Mutational analysis of an antibody Fv modelled against a terminase small subunit

The target is a terminase small subunit from Morganellaceae, or possibly one domain of it: AQTDTQESAQPFNLSNYGLNDMQVRFVEEYLIDLNRTAAYRRAGYKGEGNTAYVNASRLLRNAKVSRAIRDALGERSRRVKITQD

The starting binder is an antibody Fv: VH: DVQLQESGPSLVKPSQTLSLTCSVTGDSRDSNYWSWIRKFPGNRLEYMGYVNEEDVSLYNPSLKSRISITRDTSKNQYYLDLNSVTTEDTATYYCANITPVYWGQGTLVTVSA VL: DIVLTQSPATLSVTPGNSVSLSCRASQSVSRYLHWYQQKSHESPRLLIKAVSRTESGIPSRFSGSGSGTDFTLSINSVETEDFGMYFCQQAGVFPLTFGGGTKLEIK

This is the structural model for those sequences.
Amino acid sequence: AQTDTQESAQPFNLSNYGLNDMQVRFVEEYLIDLNRTAAYRRAGYKGEGNTAYVNASRLLRNAKVSRAIRDALGERSRRVKITQD
Amino acid sequence: DVQLQESGPSLVKPSQTLSLTCSVTGDSRDSNYWSWIRKFPGNRLEYMGYVNEEDVSLYNPSLKSRISITRDTSKNQYYLDLNSVTTEDTATYYCANITPVYWGQGTLVTVSA
Amino acid sequence: DIVLTQSPATLSVTPGNSVSLSCRASQSVSRYLHWYQQKSHESPRLLIKAVSRTESGIPSRFSGSGSGTDFTLSINSVETEDFGMYFCQQAGVFPLTFGGGTKLEIK
Repeated sequence: AQTDTQESAQPFNLSNYGLNDMQVRFVEEYLIDLNRTAAYRRAGYKGEGNTAYVNASRLLRNAKVSRAIRDALGERSRRVKITQD
Repeated sequence: DVQLQESGPSLVKPSQTLSLTCSVTGDSRDSNYWSWIRKFPGNRLEYMGYVNEEDVSLYNPSLKSRISITRDTSKNQYYLDLNSVTTEDTATYYCANITPVYWGQGTLVTVSA
Repeated sequence: DIVLTQSPATLSVTPGNSVSLSCRASQSVSRYLHWYQQKSHESPRLLIKAVSRTESGIPSRFSGSGSGTDFTLSINSVETEDFGMYFCQQAGVFPLTFGGGTKLEIK
């Protein structure tokens, strides 16, 4: 099948963030609908219900994962409500 | 199983601030981005912006600095403030999560003298 | 801003026939292209996300395809409940943008 790869400005460059394969899949799935638990499970992690939610939340707090997502969403230096020091 | 409900005035005068509230019910913990979208007469949709659970907001440049989206987690609500409205801001306003799977019912706001 | 051009603006079809709706992006949005249906007096409903992933509860007659800049929503054997507006939406580049819509109406 034609691959619907992320050939645009979106995270096809996820190797630039030092992510392992599962983290790459999580970021890719998360950026589709920004649903942490659903993306966690679609990426292939095990767990259901609250366990999946807790582990997905931990993944979102990972520094490399968080940076990849912020860059993809364009949130770098544009924080109006959070003044940088 | 998330439900969103817009509330606020249906008529606002030019130059005033349009303020709307979105009330969220159900299990919303998986969605950490909350947005406003409006539909103009003629079926044109415009994504206005979002606020996330870290209180980071990102706004459509077309709205310049007229827009503010904020939240109150204790009330499970988030808000739209649009300053200095004109008749061009007449639209149906929806609250939604960011890649909207969940949409509110929409509330028509008319800006008229 | 990424412009999404939907065509045709209006598509008249007899129930039972199949149709294809086009969405073209002014630059690549990768697979971050979604399709919504909006019937009169209702909020939009997500049909397909990420080009081809049908949302839960959506009939199998809806399918999506494409890549990069050219995307298609296909409806096999259109039913009377399918008439309404269809919008594509990209989430690859902020600000998120919507296409102008295709009205699907009874012939």

The site centres on a helical stretch, E28 to D33, and the residues that follow it, L34 to T37, with a second patch around L73 to E75. Target residues carry no prefix, while H: and L: mark the binder's heavy and light chains, each numbered sequentially. All structures and outcomes described here are model predictions, not experimental results.

Initially, the light chain surrounds I32 and forms salt bridges with E28, E29 and D33. The heavy chain covers L34 and L73, and its CDR-H1 loop runs alongside N35 to T37. Each mutant is built on and compared with the baseline, the best design up to that point.

The first mutant, H:D30V/L:Y32K, is predicted to bind far more weakly than the starting design. H:D30 normally hydrogen-bonds to T37 and the R36 backbone, while L:Y32 rests against L31 and I32. Valine has no polar side chain, and lysine brings charge to a hydrophobic patch, but the mutant cannot be placed reliably on the target, so its contacts are unknown.

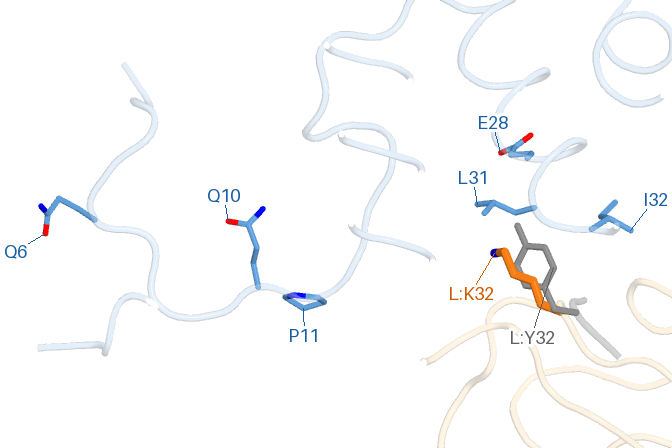
L:Y32K near target E28, L31 and I32, with the old side chain in gray, the new one in orange and target residues in blue. Dashes in these pictures mark polar contacts in a single prediction; only those that persist from model to model count as bonds in the text.

Predicted binding strength for H:S31Y/L:S52T is higher than for the baseline. H:S31 only grazes L34, whereas the tyrosine lies against N35 and hydrogen-bonds to it. Neither residue at L:52 holds a contact, so the tyrosine is the likelier contributor, although the pose also shifts, with L:Y32 gaining a hydrogen bond and H:N32 losing one. Both mutations are carried forward.

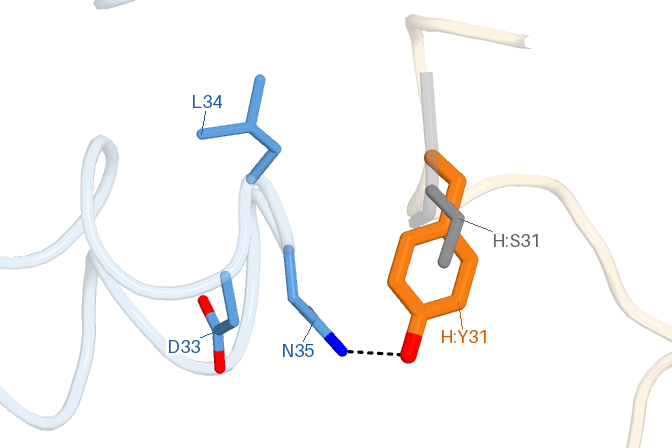
H:S31Y beside target D33, L34 and N35.

Modelled next is H:D30Q/L:G92D, which appears to impair binding severely. Glutamine still hydrogen-bonds to R36 and T37, but the pose moves and the aspartate's packing against N35 and R36 is lost. L:D92 makes only glancing contact with A72 and R76. The longer side chain at H:30 may fit poorly, though these changes hardly explain so large a decline.

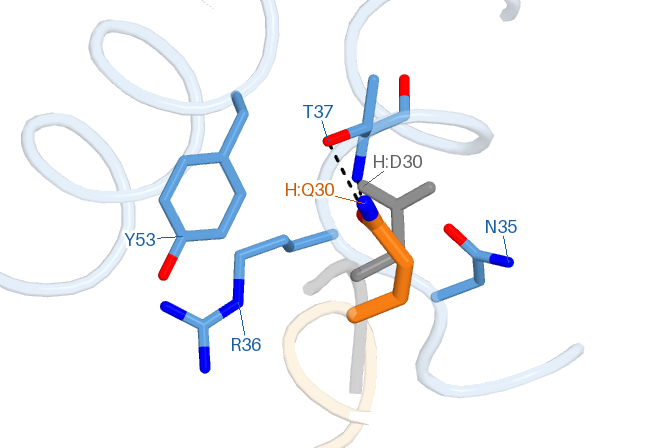
H:D30Q with target N35, R36, T37 and Y53.

For H:Y31I/H:Y33N, computed affinity falls steeply from the baseline. Isoleucine gives up the contacts with N35. At H:33, a ring that lay against Y30, L34 and L73 becomes a small amide that scarcely reaches Y30 and L34. The pose shifts and H:D30 loses its backbone bond to R36, suggesting that one or both tyrosines help seat the loop.

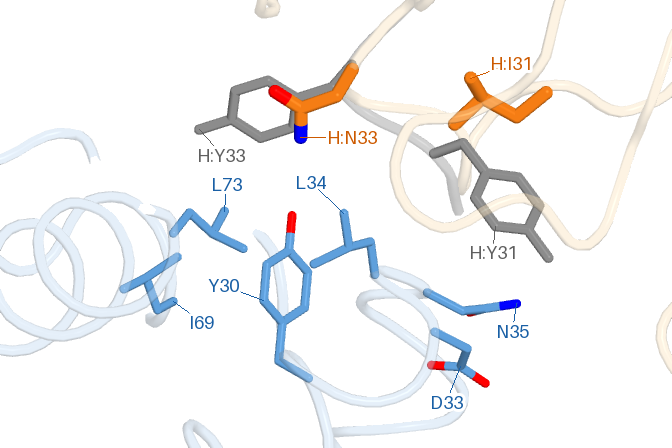
H:Y31I/H:Y33N among target Y30, L34, N35 and L73.

The H:Y33D/H:L58K mutant is expected to bind much less strongly than the baseline. Lysine preserves the contact with G74, but aspartate only brushes Y30, L34 and L73, and L:Y32 loses its bond to the E28 backbone. A short, charged side chain is probably a poor substitute for a ring on this hydrophobic surface.

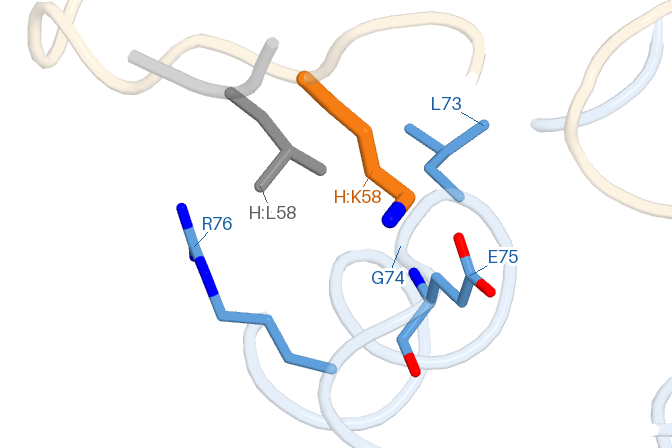
H:L58K beside target L73, G74, E75 and R76.

In the model, H:Y33D/H:T99A greatly weakens binding. Alanine sits against D33 as threonine did, while H:D33 retains only a faint contact with Y30. The binder shifts, separating H:D30 from R36 and H:L58 from G74. H:Y33D recurs here with a different partner, which strengthens the suspicion that losing the ring is costly.

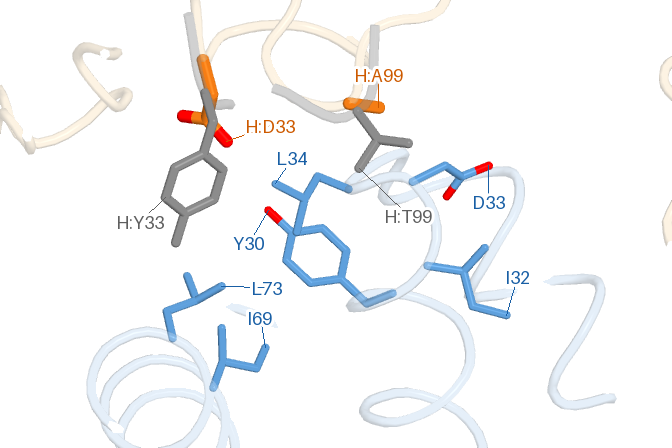
H:Y33D/H:T99A with target Y30, D33, L34 and L73.

The affinity prediction for H:Y50W/H:T99W is a decline from the baseline. Both tryptophans add contacts: H:W50 meets E75, and H:W99 extends beyond D33 to I32, L34 and L73 while bonding to the L31 backbone. However, the pose moves and L:Y32 loses its bond to E28. The bulk may displace an existing fit, so more contact need not mean a better design.

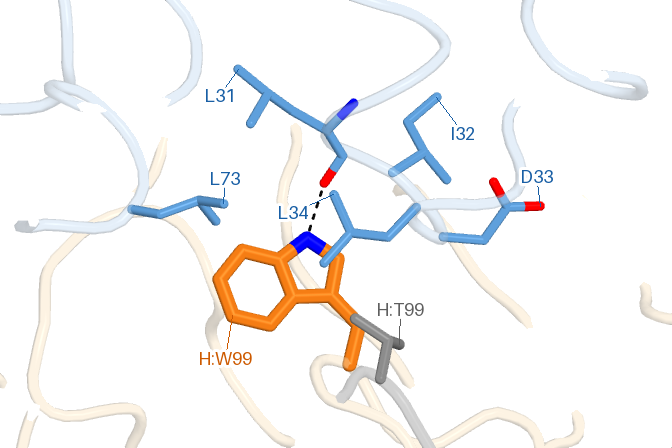
H:T99W among target L31, I32, D33, L34 and L73.

Computed binding for H:L58V/H:T99G is stronger than for the baseline. Valine lies against both G74 and E75, where leucine engaged only G74. Glycine gives up the packing on D33, and the salt bridge from L:R31 to E28 is lost. The smaller residues may let the heavy chain settle more comfortably, though their contributions cannot be separated. Both enter the baseline.

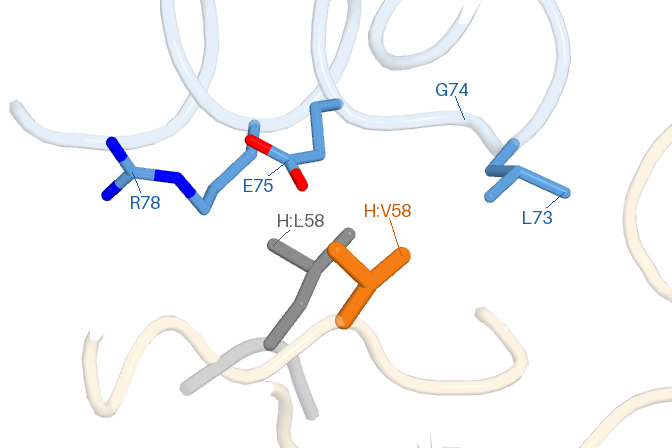
H:L58V near target L73, G74, E75 and R78.

When H:N52T/L:Y32Q is modelled, it appears to impair binding. Threonine loses the hydrogen bond from H:N52 to E75. Glutamine still meets L31, but lacks the tyrosine's contact with I32 and its bond to the E28 backbone. As the pose shifts, L:H34 also loses its bond to I32, so the cost may be spread over both chains.

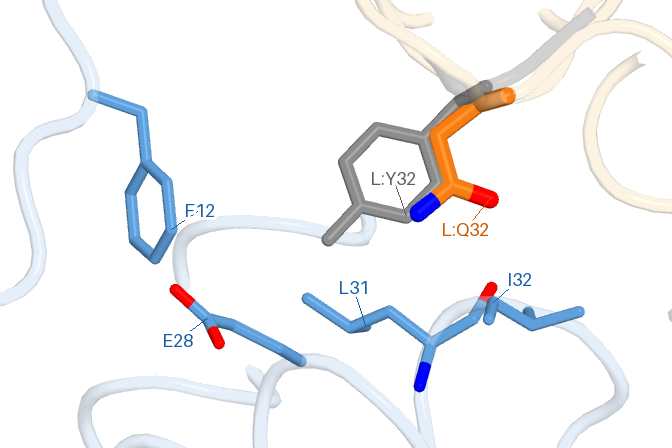
L:Y32Q with target F12, E28, L31 and I32.

With H:Y31F/H:V58L, predicted affinity drops below the baseline. Phenylalanine stays against N35 but has no hydroxyl to bond with it, and the restored leucine only skims L73 and G74. H:Y50 also leaves L73 in the altered pose. The result is consistent with a preference for the hydroxyl at H:31, valine at H:58, or both.

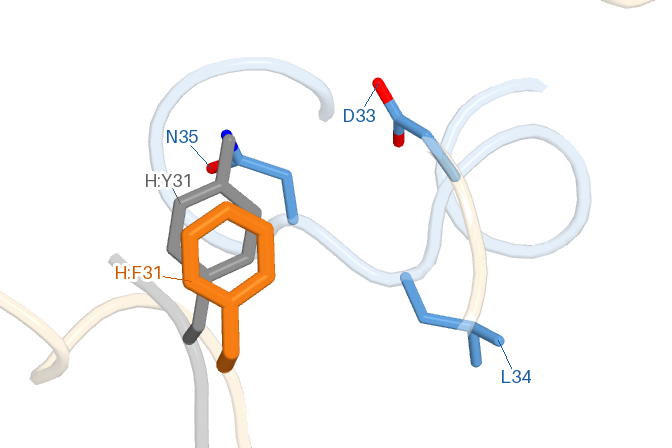
H:Y31F beside target D33, L34 and N35.

Modelled binding strength for H:Y33K/H:I98Y is lower than for the baseline. Lysine loses Y30 but still covers L34 and L73, presumably with its aliphatic stem, and forms a salt bridge with E75. H:Y98 keeps the isoleucine's partners, while H:Y50 moves from L73 to E75. The new polar contacts apparently do not repay the lost packing or the added bulk.

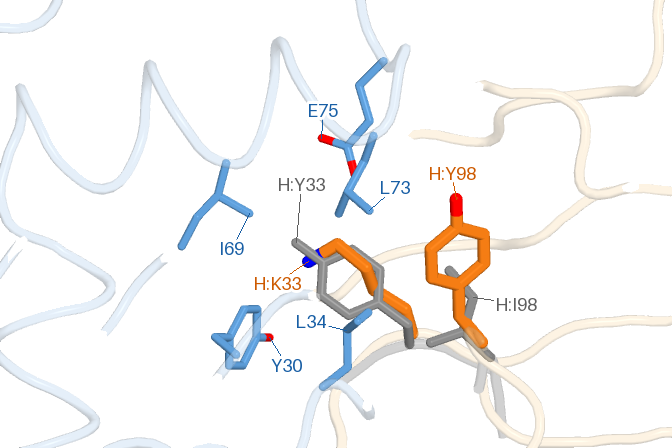
H:Y33K/H:I98Y among target Y30, L34, L73 and E75.

The pair H:N97S/L:A50T is predicted to weaken binding sharply. Serine loses only a marginal contact with D33, and threonine sits against I32 as alanine did. Yet the pose changes: H:P100 gains a contact with D33, while H:Y50, H:V56 and H:V58 lose contacts along L73 to E75. Crowding of I32 by the branched threonine is one possible cause.

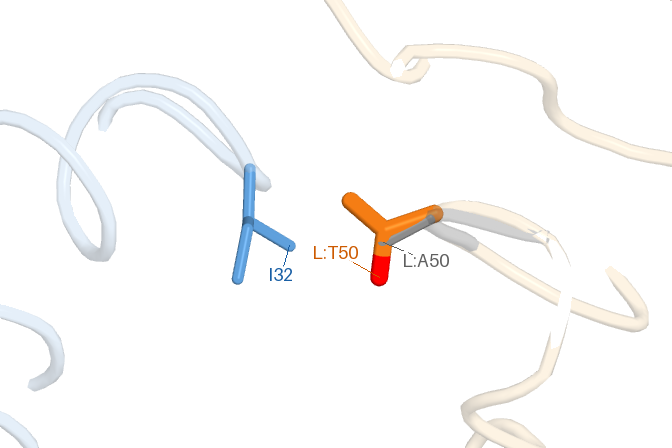
L:A50T beside target I32, with the old binder superimposed on the new pose.

For H:N32A/H:I98G, computed affinity improves on the baseline. Alanine removes a hydrogen bond to Y30, which H:N32 had regained, and glycine gives up packing against L34 and L73. In exchange, H:G99 forms a backbone-to-backbone hydrogen bond with D33, and H:V101 settles against the same residue. A less bulky, more flexible CDR-H3 plausibly brings its main chain closer. Both mutations are retained.

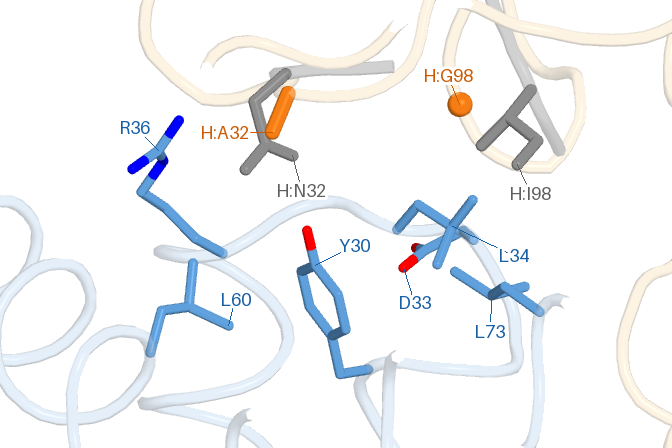
H:N32A/H:I98G with target Y30, D33, L34, R36 and L73.

Binding of H:N52D/L:K49R is expected to be weaker than that of the baseline. Aspartate loses a slight contact with E75, perhaps through charge repulsion. Arginine keeps the salt bridge to D33 and packs against it, but remains close to the positive R42. The backbone bond from H:G99 to D33 and the packing of L:H34 on I32 disappear, possibly because arginine needs more room.

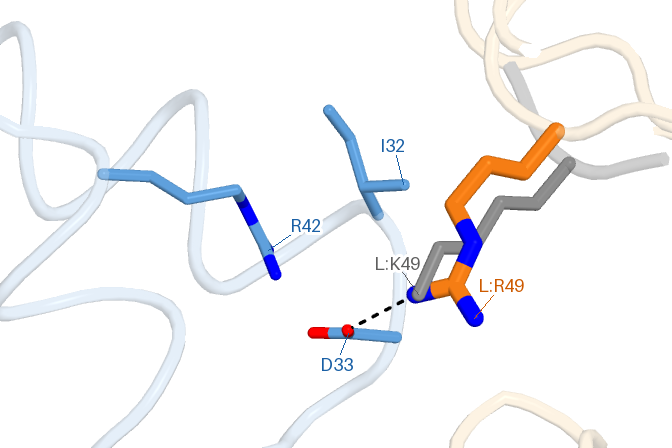
L:K49R near target I32, D33 and R42.

Modelling H:D30Y/L:S30A indicates impaired binding. Tyrosine lies against T37 and Y53 but forfeits the aspartate's hydrogen bonds, and neighbouring H:R29 loses its own bonds to R36 and N50. L:A30 gains a contact with P11 where serine, in this baseline, holds none. That gain seems too small to offset the disrupted polar network.

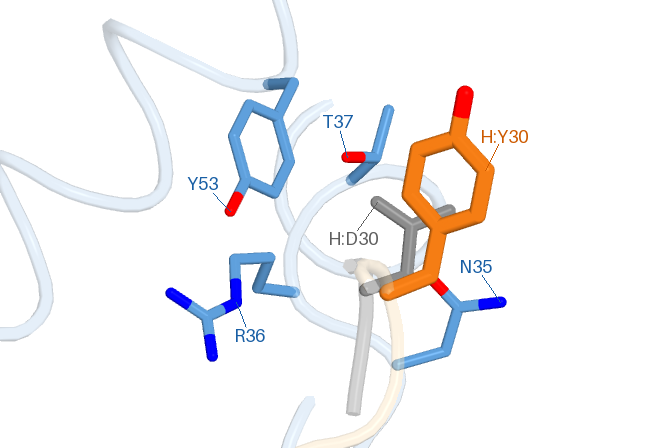
H:D30Y with target N35, R36, T37 and Y53.

Predicted affinity for H:Y33N/L:K49N declines from the baseline. H:N33 keeps L34 but no longer reaches Y30 or L73. L:N49 stays against I32 without the salt bridge to D33, which also loses its contact with H:V101. A new salt bridge from L:R31 to E29 apparently does not compensate.

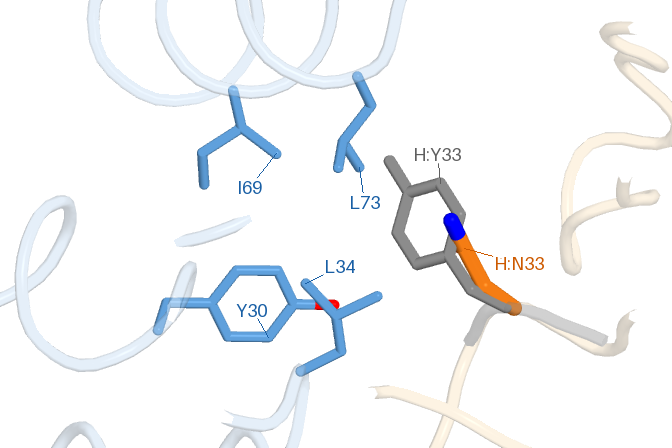
H:Y33N among target Y30, L34, I69 and L73.

The best design overall is the baseline established by H:N32A/H:I98G. It carries H:S31Y/H:N32A/H:L58V/H:I98G/H:T99G/L:S52T and is predicted to bind far better than the starting design, with a confidently modelled interface.

Its sequence is: VH: DVQLQESGPSLVKPSQTLSLTCSVTGDSRDYAYWSWIRKFPGNRLEYMGYVNEEDVSVYNPSLKSRISITRDTSKNQYYLDLNSVTTEDTATYYCANGGPVYWGQGTLVTVSA VL: DIVLTQSPATLSVTPGNSVSLSCRASQSVSRYLHWYQQKSHESPRLLIKAVTRTESGIPSRFSGSGSGTDFTLSINSVETEDFGMYFCQQAGVFPLTFGGGTKLEIK

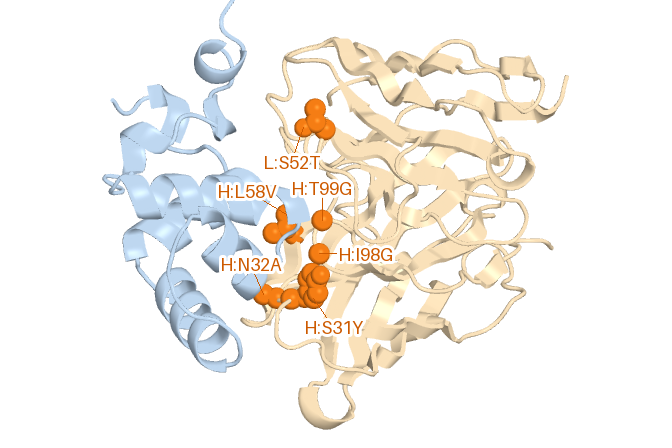
The whole final complex, with the target in pale blue, the binder in pale orange and side chains that differ from the start as orange spheres.

Because the mutations come in pairs, preferences at individual positions remain inferences. The predictions favor aromatic cover for the target's hydrophobic surfaces, with H:Y33 over Y30, L34 and L73, and L:Y32 over L31 and I32. Along N35 to T37, they favor a short hydrogen-bond acceptor at H:30 and a hydroxyl-bearing ring at H:31, supported by H:R29 and by the salt bridge from H:E53 to R36. The acidic E28, E29 and D33 are matched by the basic L:R31, L:R53 and L:K49, respectively.

Elsewhere the predictions favor compact residues: alanine at L:50 against I32, valine at H:58 against G74 and E75, and glycines at H:98 and H:99, accompanied by alanine at H:32, with the CDR-H3 backbone bonding to D33. They argue against small polar or charged replacements for the contacting tyrosines, against replacing H:D30 or L:K49, and against added bulk near I32 to L34, even when it brings new contacts.